The target was a CdiI immunity protein domain-containing protein from Actinomycetes.

Target sequence, possibly a single domain: MGVSSVALLDQWEQVIDFVEDSYHDNIDEYMYDLSVRDGIERRLARGAEPPWVAERLAELDARFRALLLPEPVRDDRPWWQAHIPAYAGADLAASLQVWYGVTVEVR

Starting nanobody, numbered sequentially along its chain: QVQLQESGGGLVQAGGSLRLSCAASGSSLSRYFFGWYRQAPGKEREFVAGIYNDGDTEYADSVKGRFTISRDNDTVYLQMNSLKPEDTAVYYCAAGLSYRGRGPDDMAYWGQGTQVTVSS

Co-folded model of the target and the binder:
């Protein structure tokens, strides 16, 4: 008995809003928040979702991808994990420096 | 920190059933993926079943239809039906963050294990 696809899409939109507003927590919190998108991917892989789910996801994913740097920091994860935001709050930015050695704009 | 304690293992005849329990304690338990893994002598530890923080479940092909994972608050259960001799192993409960993967090396916390022996 899992969370509905509607609820996951709403949660994904909320995560995207947090990133747009300079995500303020560290990378562990960030990766936990991204796991909502992993849940949506599992649901789509089962093939039982109505077409509107994929359509809304595509719109949300386009918003999120626009917030990310174009070059991935790793090649062993889905794109939403493999790319990092172009800007972030202080805690996430510091964590990204520690984990990946990458400096992003603190906003 | 998370601490895990398995119980419910034992000896059972082929075709029988057992229910394993994993009592979890610690902080932020609702955030974790919980999994059951098993290891037979001389073999690598392998994934059996898991339950994600969003309630989704996942099963190894060898146990689909026979095993059911469930969670009630801080206790994770594995109902094992139609047991076969090849299910004989030490069963471990583990917890980890789902974005790190579900392989044994991806889990952050482990229980001590409980022996399940299925006789013919």
């Amino acid at each position: 008995m899992g969370v509905s696809s509607v609820a996951l899409l709403d949660q994904w939109e909320q995560v995207i809003d947090f990133v747009e507003d300079s995500y303020h927590d560290n990378i562990d919190e960030y990766m936990y928040d991204l796991s909502v998108r992993d849940g949506i991917e599992r649901r789509l892989a089962r093939g039982a979702e109505p077409p509107w789910v994929a359509e809304r996801l595509a719109e949300l994913d386009a918003r999120f991808r626009a917030l990310l740097l174009p070059e991935p920091v790793r090649d062993d994860r889905p794109w939403w994990q493999a790319h990092i935001p172009a800007y972030a709050g202080a805690d996430l930015a510091a964590s990204l420096q520690v984990w990946y050695g990458v400096t992003v704009e603190v906003r | 920190q998370v601490q895990l304690q398995e119980s419910g293992g034992g000896l059972v005849q082929a075709g029988g059933s057992l229910r394993l329990s994993c009592a979890a304690s610690g902080s932020s338990l609702s955030r974790y993926f919980f999994g059951w893994y098993r290891q037979a002598p001389g073999k690598e530890r392998e994934f059996v079943a898991g339950i994600y923080n969003d309630g989704d479940t996942e099963y190894a092909d060898s146990v689909k239809g026979r095993f059911t994972i469930s969670r009630d608050n801080d206790t994770v259960y594995l109902q094992m039906n139609s047991l076969k001799p090849e299910d004989t192993a030490v069963y471990y409960c583990a917890a980890g963050l789902s974005y790190r993967g579900r392989g044994p090396d991806d889990m952050a916390y482990w229980g001590q294990g409980t022996q399940v022996t299925v006789s013919s």

All structures and changes in binding described here came from computational predictions and were not measured.

The first step swapped the binder's Tyr52 to Glu and Asp56 to Glu, which made for a far worse predicted binder against the target. In the starting design, these CDR2 residues shared one basic patch: Tyr52 lay against the target's Arg42, and Asp56 formed salt bridges with Arg42, Arg43 and Arg46. The variant had no reliable pose. Extra negative charge might seem to suit arginines, but it may not have compensated for a lost ring and a longer acid. The starting design remained the baseline.

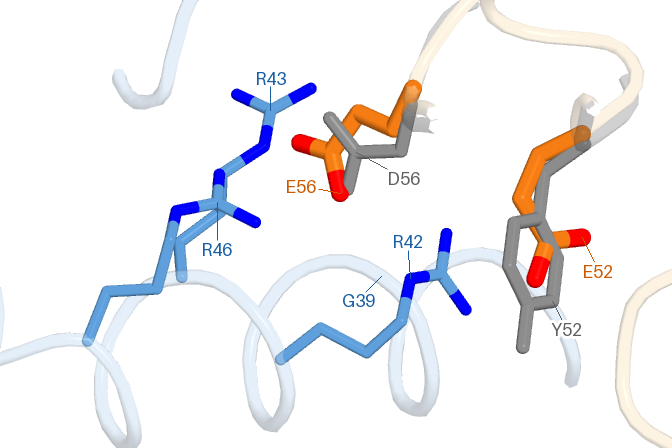
Tyr52 to Glu and Asp56 to Glu, overlaid on the baseline pose near target Arg42, Arg43 and Arg46, with old side chains gray, new ones orange and target residues blue. Only one of the repeated predictions is pictured each time, with dashes for its possible hydrogen bonds; only those that persist from model to model count as bonds in the text.

With the binder's Asp56 swapped to Leu and Arg100 to Asp, predicted binding went down. Leucine could not keep the salt bridges of Asp56, while the other swap reversed the charge of a CDR3 residue that had only grazed the target's Arg77. The model could not place this variant with confidence, so the cost of each swap was unclear, and neither was kept.

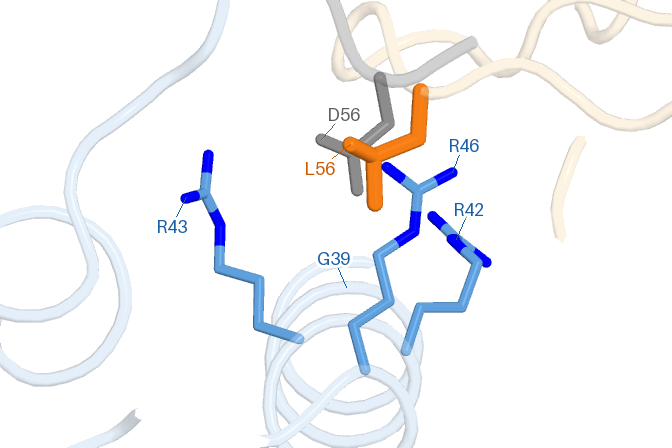
Asp56 to Leu beside target Gly39, Arg42, Arg43 and Arg46.

When the binder's Tyr99 went to Phe and Arg100 to Thr, recognition of the target was expected to continue about unaltered. Tyr99, in CDR3, had rested on the target's Met31 and Tyr32 and made a backbone hydrogen bond with Arg77. Phe99 retained only the packing on Met31, and Thr100 brushed Arg77 as the arginine had. This suggested that neither the tyrosine hydroxyl nor the charge at 100 was essential here. The baseline did not change.

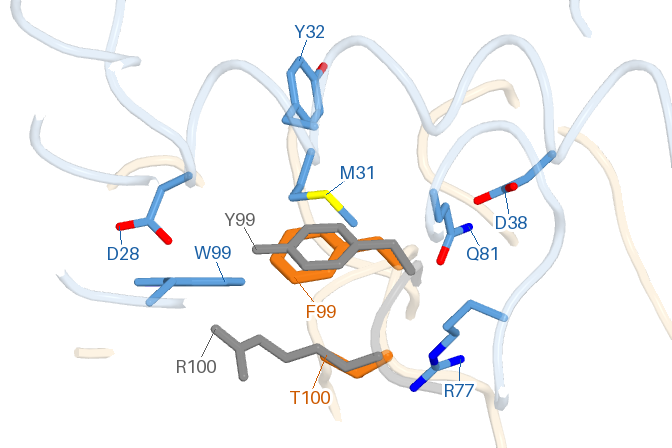
Tyr99 to Phe and Arg100 to Thr, with target Met31, Tyr32 and Arg77.

Carrying Ser28 to Thr and Asp56 to Phe, the binder was predicted to attach more firmly. Position 28, in CDR1, had no consistent contact before or after. Phe56 traded the salt bridges for packing against the target's Arg42, Arg43 and Arg46, plausibly because an aromatic face can lie along an arginine's chain and flat, charged tip. Nearby, the binder's Asp54 gained packing on target Val3, plus a salt bridge and a backbone hydrogen bond with Arg43. The contacts pointed toward Phe56, though it was not tested alone. Both swaps entered the baseline.

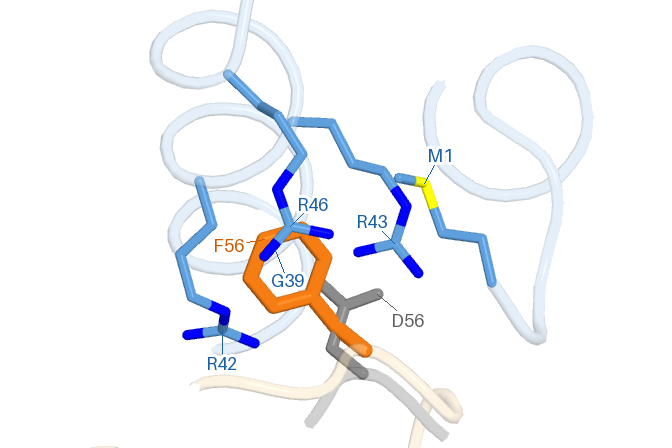
Asp56 to Phe among target Arg42, Arg43 and Arg46.

Tyr99 to Trp with Pro104 to Leu in the binder gave what was likely a far poorer binder than the new baseline. Tyr99 had packed on the target's Met31 and Tyr32, whereas Pro104 had no lasting contact. No dependable pose emerged. A larger ring together with the loss of a rigid proline may have reshaped CDR3, and the pair was dropped.

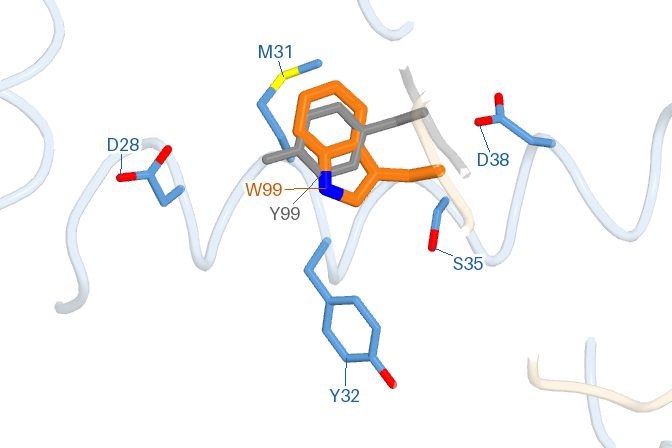
Tyr99 to Trp, overlaid on the baseline pose near target Met31, Tyr32 and Ser35.

Against the target, swapping the binder's Tyr52 to Ile and Gly55 to Thr made for a much worse binder in the prediction. Tyr52 had packed on target Arg42, and Gly55 had just reached target Gly2. The variant's position was uncertain. Isoleucine offers no flat ring to an arginine, and threonine restricts backbone angles that glycine allows, so either could have upset CDR2. The baseline stood.

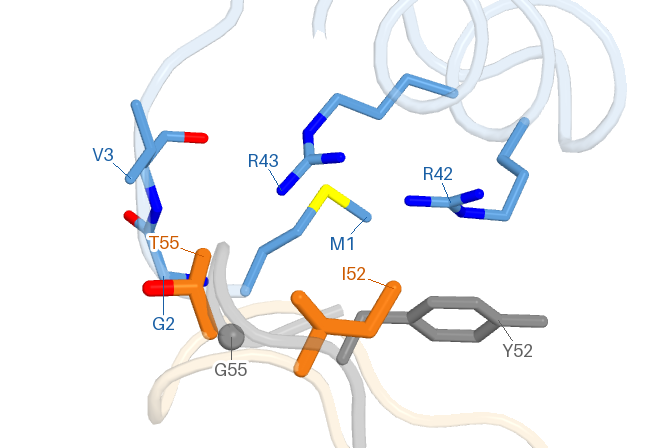
Tyr52 to Ile and Gly55 to Thr, set on the baseline pose beside target Gly2, Val3 and Arg42.

After the binder's Asp54 was swapped to Thr and Phe56 to Tyr, modelled binding fell sharply. Asp54 had tied two parts of the target together, with packing and a backbone-to-backbone hydrogen bond at Val3 and salt bridges to Arg42 and Arg43. Threonine lacked the charge for those bridges, while tyrosine added a hydroxyl to the ring among the arginines. With no trustworthy pose, the lost charge was only the likelier explanation. Both swaps were discarded.

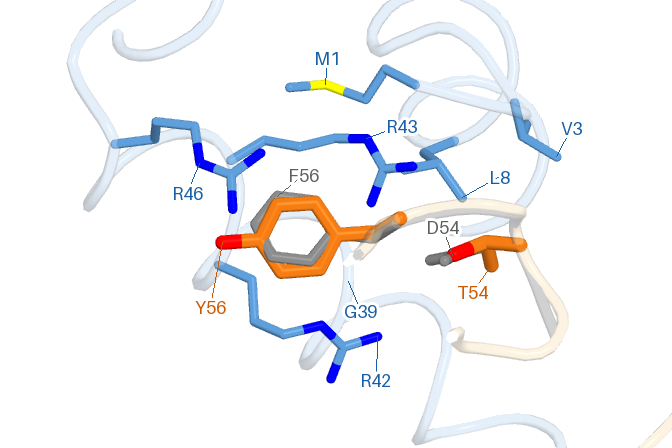
Asp54 to Thr and Phe56 to Tyr, overlaid on the baseline pose with target Val3, Arg42, Arg43 and Arg46.

With Asp54 changed to Gln in the binder, again alongside Phe56 to Tyr, recognition was predicted to deteriorate severely. Glutamine can form hydrogen bonds, but it is neutral and longer than the aspartate that had paired with target Arg42 and Arg43. No clear binding mode was found, and the baseline stayed. Because this step and the previous one shared Tyr56, they could not separate a need for the acid from an intolerance of the hydroxyl.

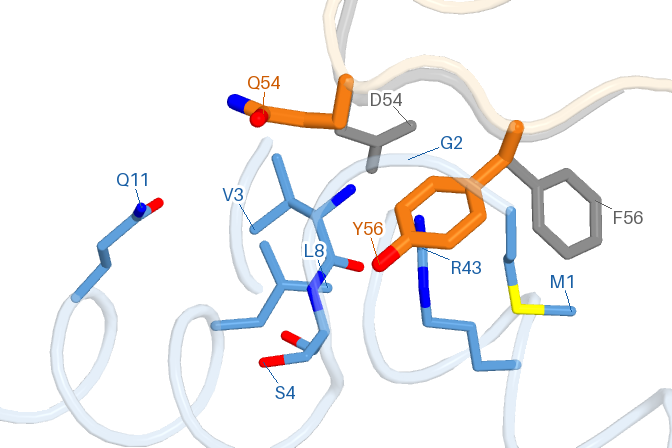
Asp54 to Gln and Phe56 to Tyr, placed on the baseline pose near target Val3, Leu8 and Arg43.

Carrying Arg31 to Asn and Tyr52 to Phe, the binder was expected to hold the target far less firmly. Its Arg31, in CDR1, had formed a salt bridge with the target's Glu29 and lain against Tyr32. Asparagine has neither that charge nor that reach, whereas Phe52 preserved the ring that had met target Arg42. The change at 31 therefore looked more disruptive, although the unreliable pose left room for a role for the Tyr52 hydroxyl. Neither swap was adopted.

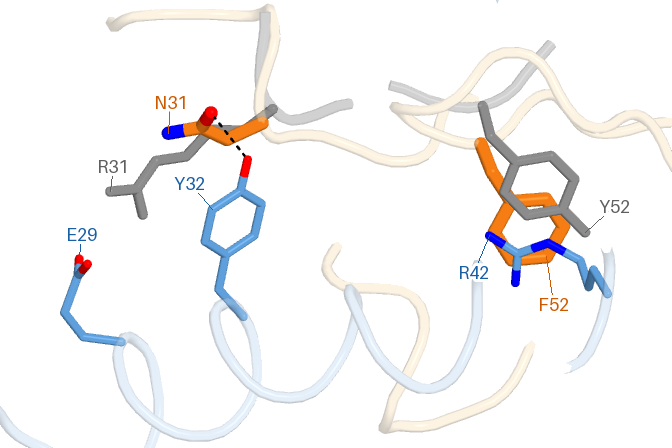
Arg31 to Asn and Tyr52 to Phe, with target Glu29, Tyr32 and Arg42.

Thr28 to Ile and Tyr99 to Trp in the binder yielded a design predicted to be much poorer than the baseline. Thr28 had made no regular contact, and Tyr99 had sat on target Met31 and Tyr32. The model did not settle on a pose, and the contacts did not explain the size of the loss. Tryptophan had now fared badly with two different partners, but had not been tested by itself. The pair was set aside.

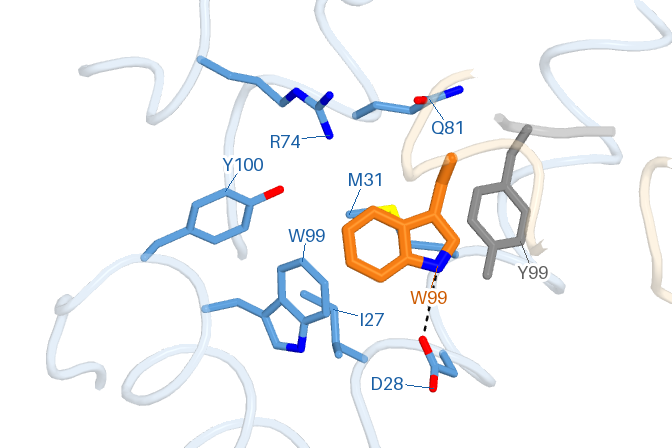
Tyr99 to Trp near target Asp28, Met31 and Gln81.

Swapping the binder's Gly55 to Asp and Phe56 to Glu made for a far worse predicted partner for the target. The swaps removed the glycine next to target Gly2 and the ring lying on Arg42, Arg43 and Arg46, and no convincing complex was modelled. Three consecutive acids at 54 to 56 may have repelled one another or strained the turn. As in the first step, adding acid opposite the arginines brought no benefit, and the baseline was retained.

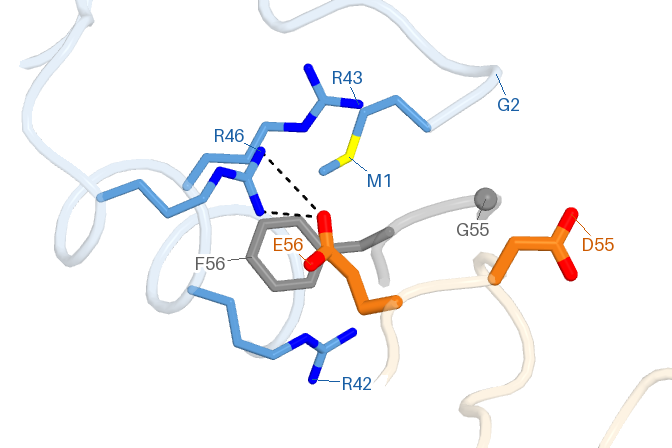
Gly55 to Asp and Phe56 to Glu beside target Gly2, Arg42, Arg43 and Arg46.

With the binder's Arg31 swapped to Leu and Phe56 to Trp, computed binding dropped steeply. Leucine might have packed on target Tyr32 but could not pair with Glu29 as the arginine had. Tryptophan kept an aromatic face for the target's arginines, though a bulkier one. The pose was too uncertain to show whether it fitted, and both swaps were left behind.

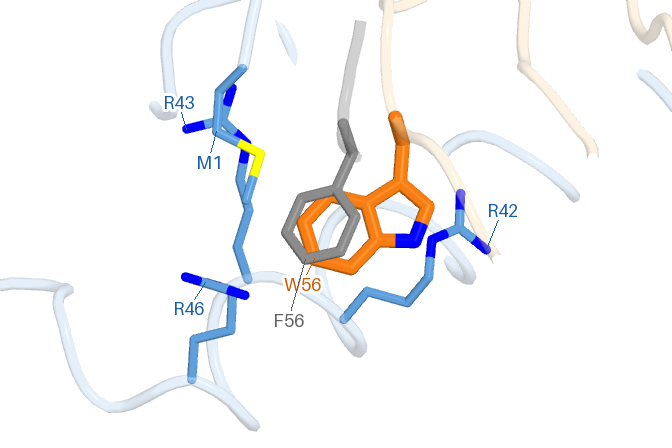
Phe56 to Trp with target Met1, Arg42, Arg43 and Arg46.

Once the binder's Arg31 became Thr and Tyr52 became Met, recognition was expected to weaken greatly. Threonine was short and uncharged where arginine had reached target Glu29 and Tyr32, and a flexible methionine replaced the ring on target Arg42. The variant could not be positioned reliably, perhaps because CDR1 and CDR2 each lost a support. The baseline was unchanged.

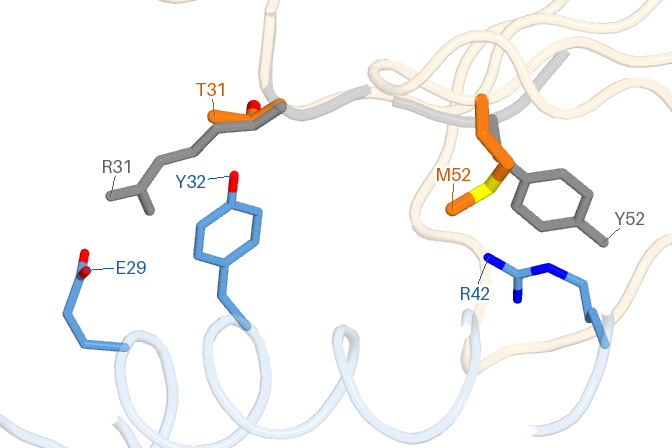
Arg31 to Thr and Tyr52 to Met, overlaid on the baseline pose with target Glu29, Tyr32 and Arg42.

Carrying Arg31 to Leu and Gly55 to Asn, the binder was predicted to attach much more loosely. Asparagine often substitutes for glycine in turns, and Gly55 had made only glancing contact with target Gly2. That cast suspicion on the lost salt bridge to target Glu29, but without a credible pose the glycine swap could not be cleared. Neither was carried forward.

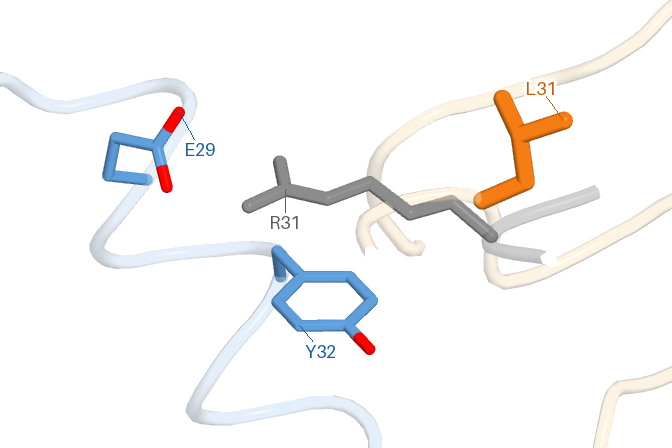
Arg31 to Leu beside target Glu29 and Tyr32.

Asp54 to Asn and Tyr99 to Phe in the binder left it likely far poorer than the baseline. Its placement on the target was unresolved. Phe99 had been tolerated earlier, in a different background, and had kept its packing on target Met31. Asparagine nearly matches aspartate in shape, so the result suggested that the charge facing target Arg42 and Arg43 mattered. The baseline kept Asp54 and Tyr99.

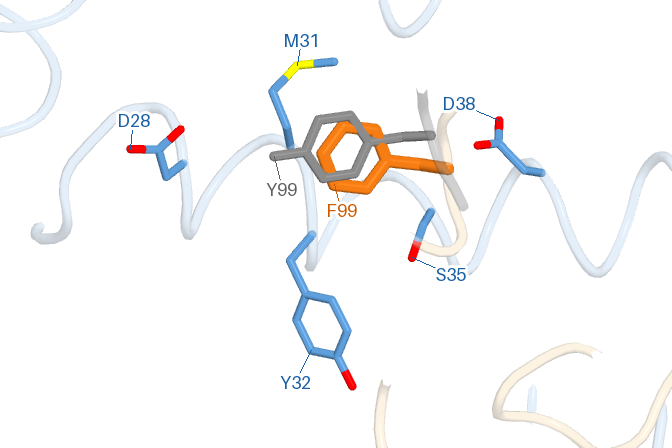
Tyr99 to Phe, set on the baseline pose near target Met31, Tyr32 and Ser35.

Against the target, Arg31 to Val with Asp54 to Gln made for a much worse modelled binder. The two swaps neutralized the binder's partners for target Glu29 on one side and Arg42 and Arg43 on the other. No well-defined pose remained, consistent with a dependence on these complementary charges, and the variant was not kept.

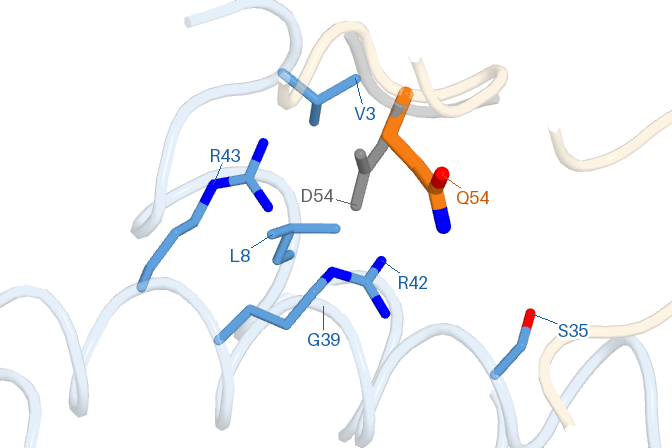
Asp54 to Gln, overlaid on the baseline pose with target Val3, Arg42 and Arg43.

When the binder's Arg31 was swapped to Lys and Gly55 to Ser, predicted binding went far down. Both were modest changes, yet the model found no secure placement. Lysine kept the positive charge for target Glu29 but lacked arginine's flat guanidinium group, which may have suited Tyr32. Alternatively, the turn beside target Gly2 may have tolerated no side chain at 55. The baseline held.

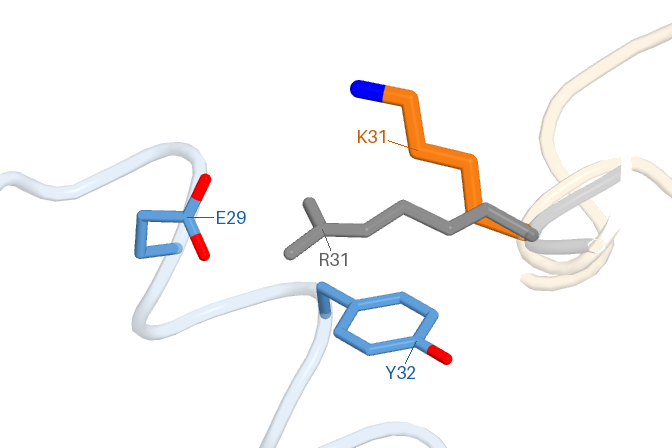
Arg31 to Lys, placed on the baseline pose beside target Glu29 and Tyr32.

With the binder's Ser98 changed to Pro and Tyr99 to Trp, recognition was predicted to improve greatly. Ser98 had only brushed the target's Ser35, whereas Pro98 lightly touched Tyr32, Ser35 and Arg42. Tyr99 had packed on target Met31 and Tyr32, while Trp99 packed on Met31 and Ser35 and made a backbone hydrogen bond with Arg77. Since tryptophan had fared badly beside Leu104 or Ile28, the proline may have held CDR3 in a shape that suited the larger ring. Those earlier partners might instead have been harmful themselves, so the credit belonged to the pair, which became part of the baseline.

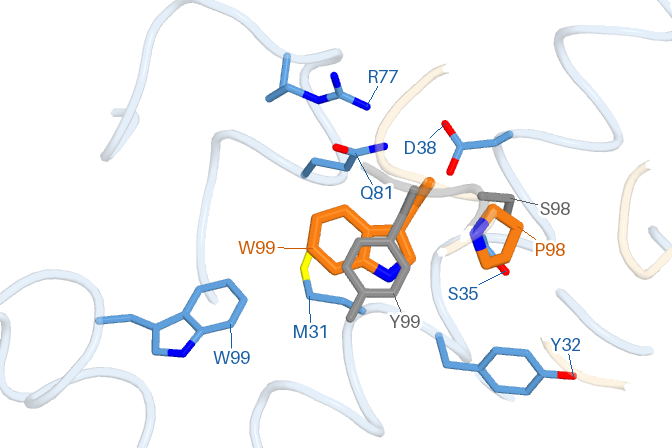
Ser98 to Pro and Tyr99 to Trp, with target Met31, Tyr32, Ser35 and Arg77.

Carrying Phe56 to Ile and Glu58 to Met, the binder was expected to attach far less firmly than this baseline. Phe56 had covered the target's Arg42, Arg43 and Arg46, and Glu58 had skimmed Arg42 and Arg46. The variant had no dependable pose. With neither a ring at 56 nor an acid at 58, CDR2 may have offered the arginines little beyond aliphatic surface. Both swaps were dropped.

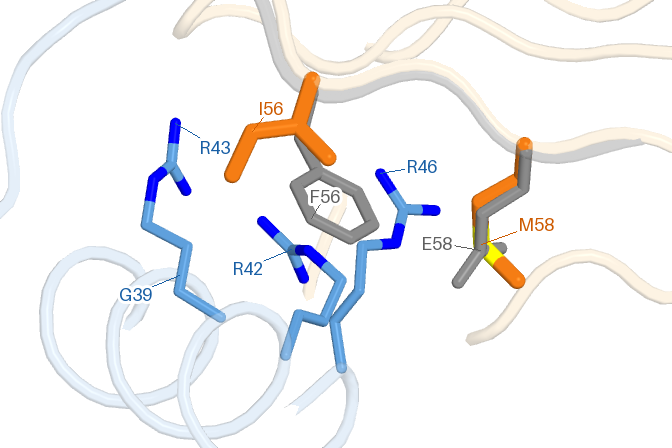
Phe56 to Ile and Glu58 to Met, overlaid on the baseline pose near target Arg42, Arg43 and Arg46.

The best design overall thus carried Ser28 to Thr, Asp56 to Phe, Ser98 to Pro and Tyr99 to Trp. It was predicted to bind far better than the start, with a confidently modelled interface.

Final sequence: QVQLQESGGGLVQAGGSLRLSCAASGSTLSRYFFGWYRQAPGKEREFVAGIYNDGFTEYADSVKGRFTISRDNDTVYLQMNSLKPEDTAVYYCAAGLPWRGRGPDDMAYWGQGTQVTVSS

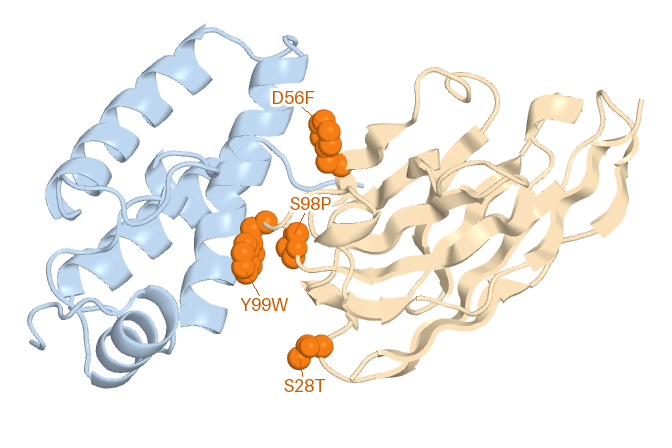
The whole final complex, with the target pale blue, the binder pale orange and side chains that differ from the start as orange spheres.

The predictions favored a binder that met the target's Arg42, Arg43 and Arg46 with a mix of rings and well-placed charge. Tyr52 and Phe56 supplied the packing, Asp54 paired with Arg42 and Arg43 while holding Val3, and Thr57 added a backbone hydrogen bond with Arg46. At the target's Glu29 and Tyr32, they favored the binder's Arg31, which offered both a positive charge and a surface for packing. Around the target's Met31 and Ser35, they favored an aromatic residue at binder position 99, best as tryptophan preceded by Pro98. The binder's Trp99 and Arg100 both made backbone hydrogen bonds with target Arg77.

The changes to avoid, on these predictions, were neutralizing Asp54, crowding CDR2 with more acids, putting an aliphatic side chain at 56, and replacing Arg31, Tyr52 or Gly55, even conservatively. Every swap was made as one of a pair, so these preferences were inferences from combinations, firmest where the same position fared badly with several different partners.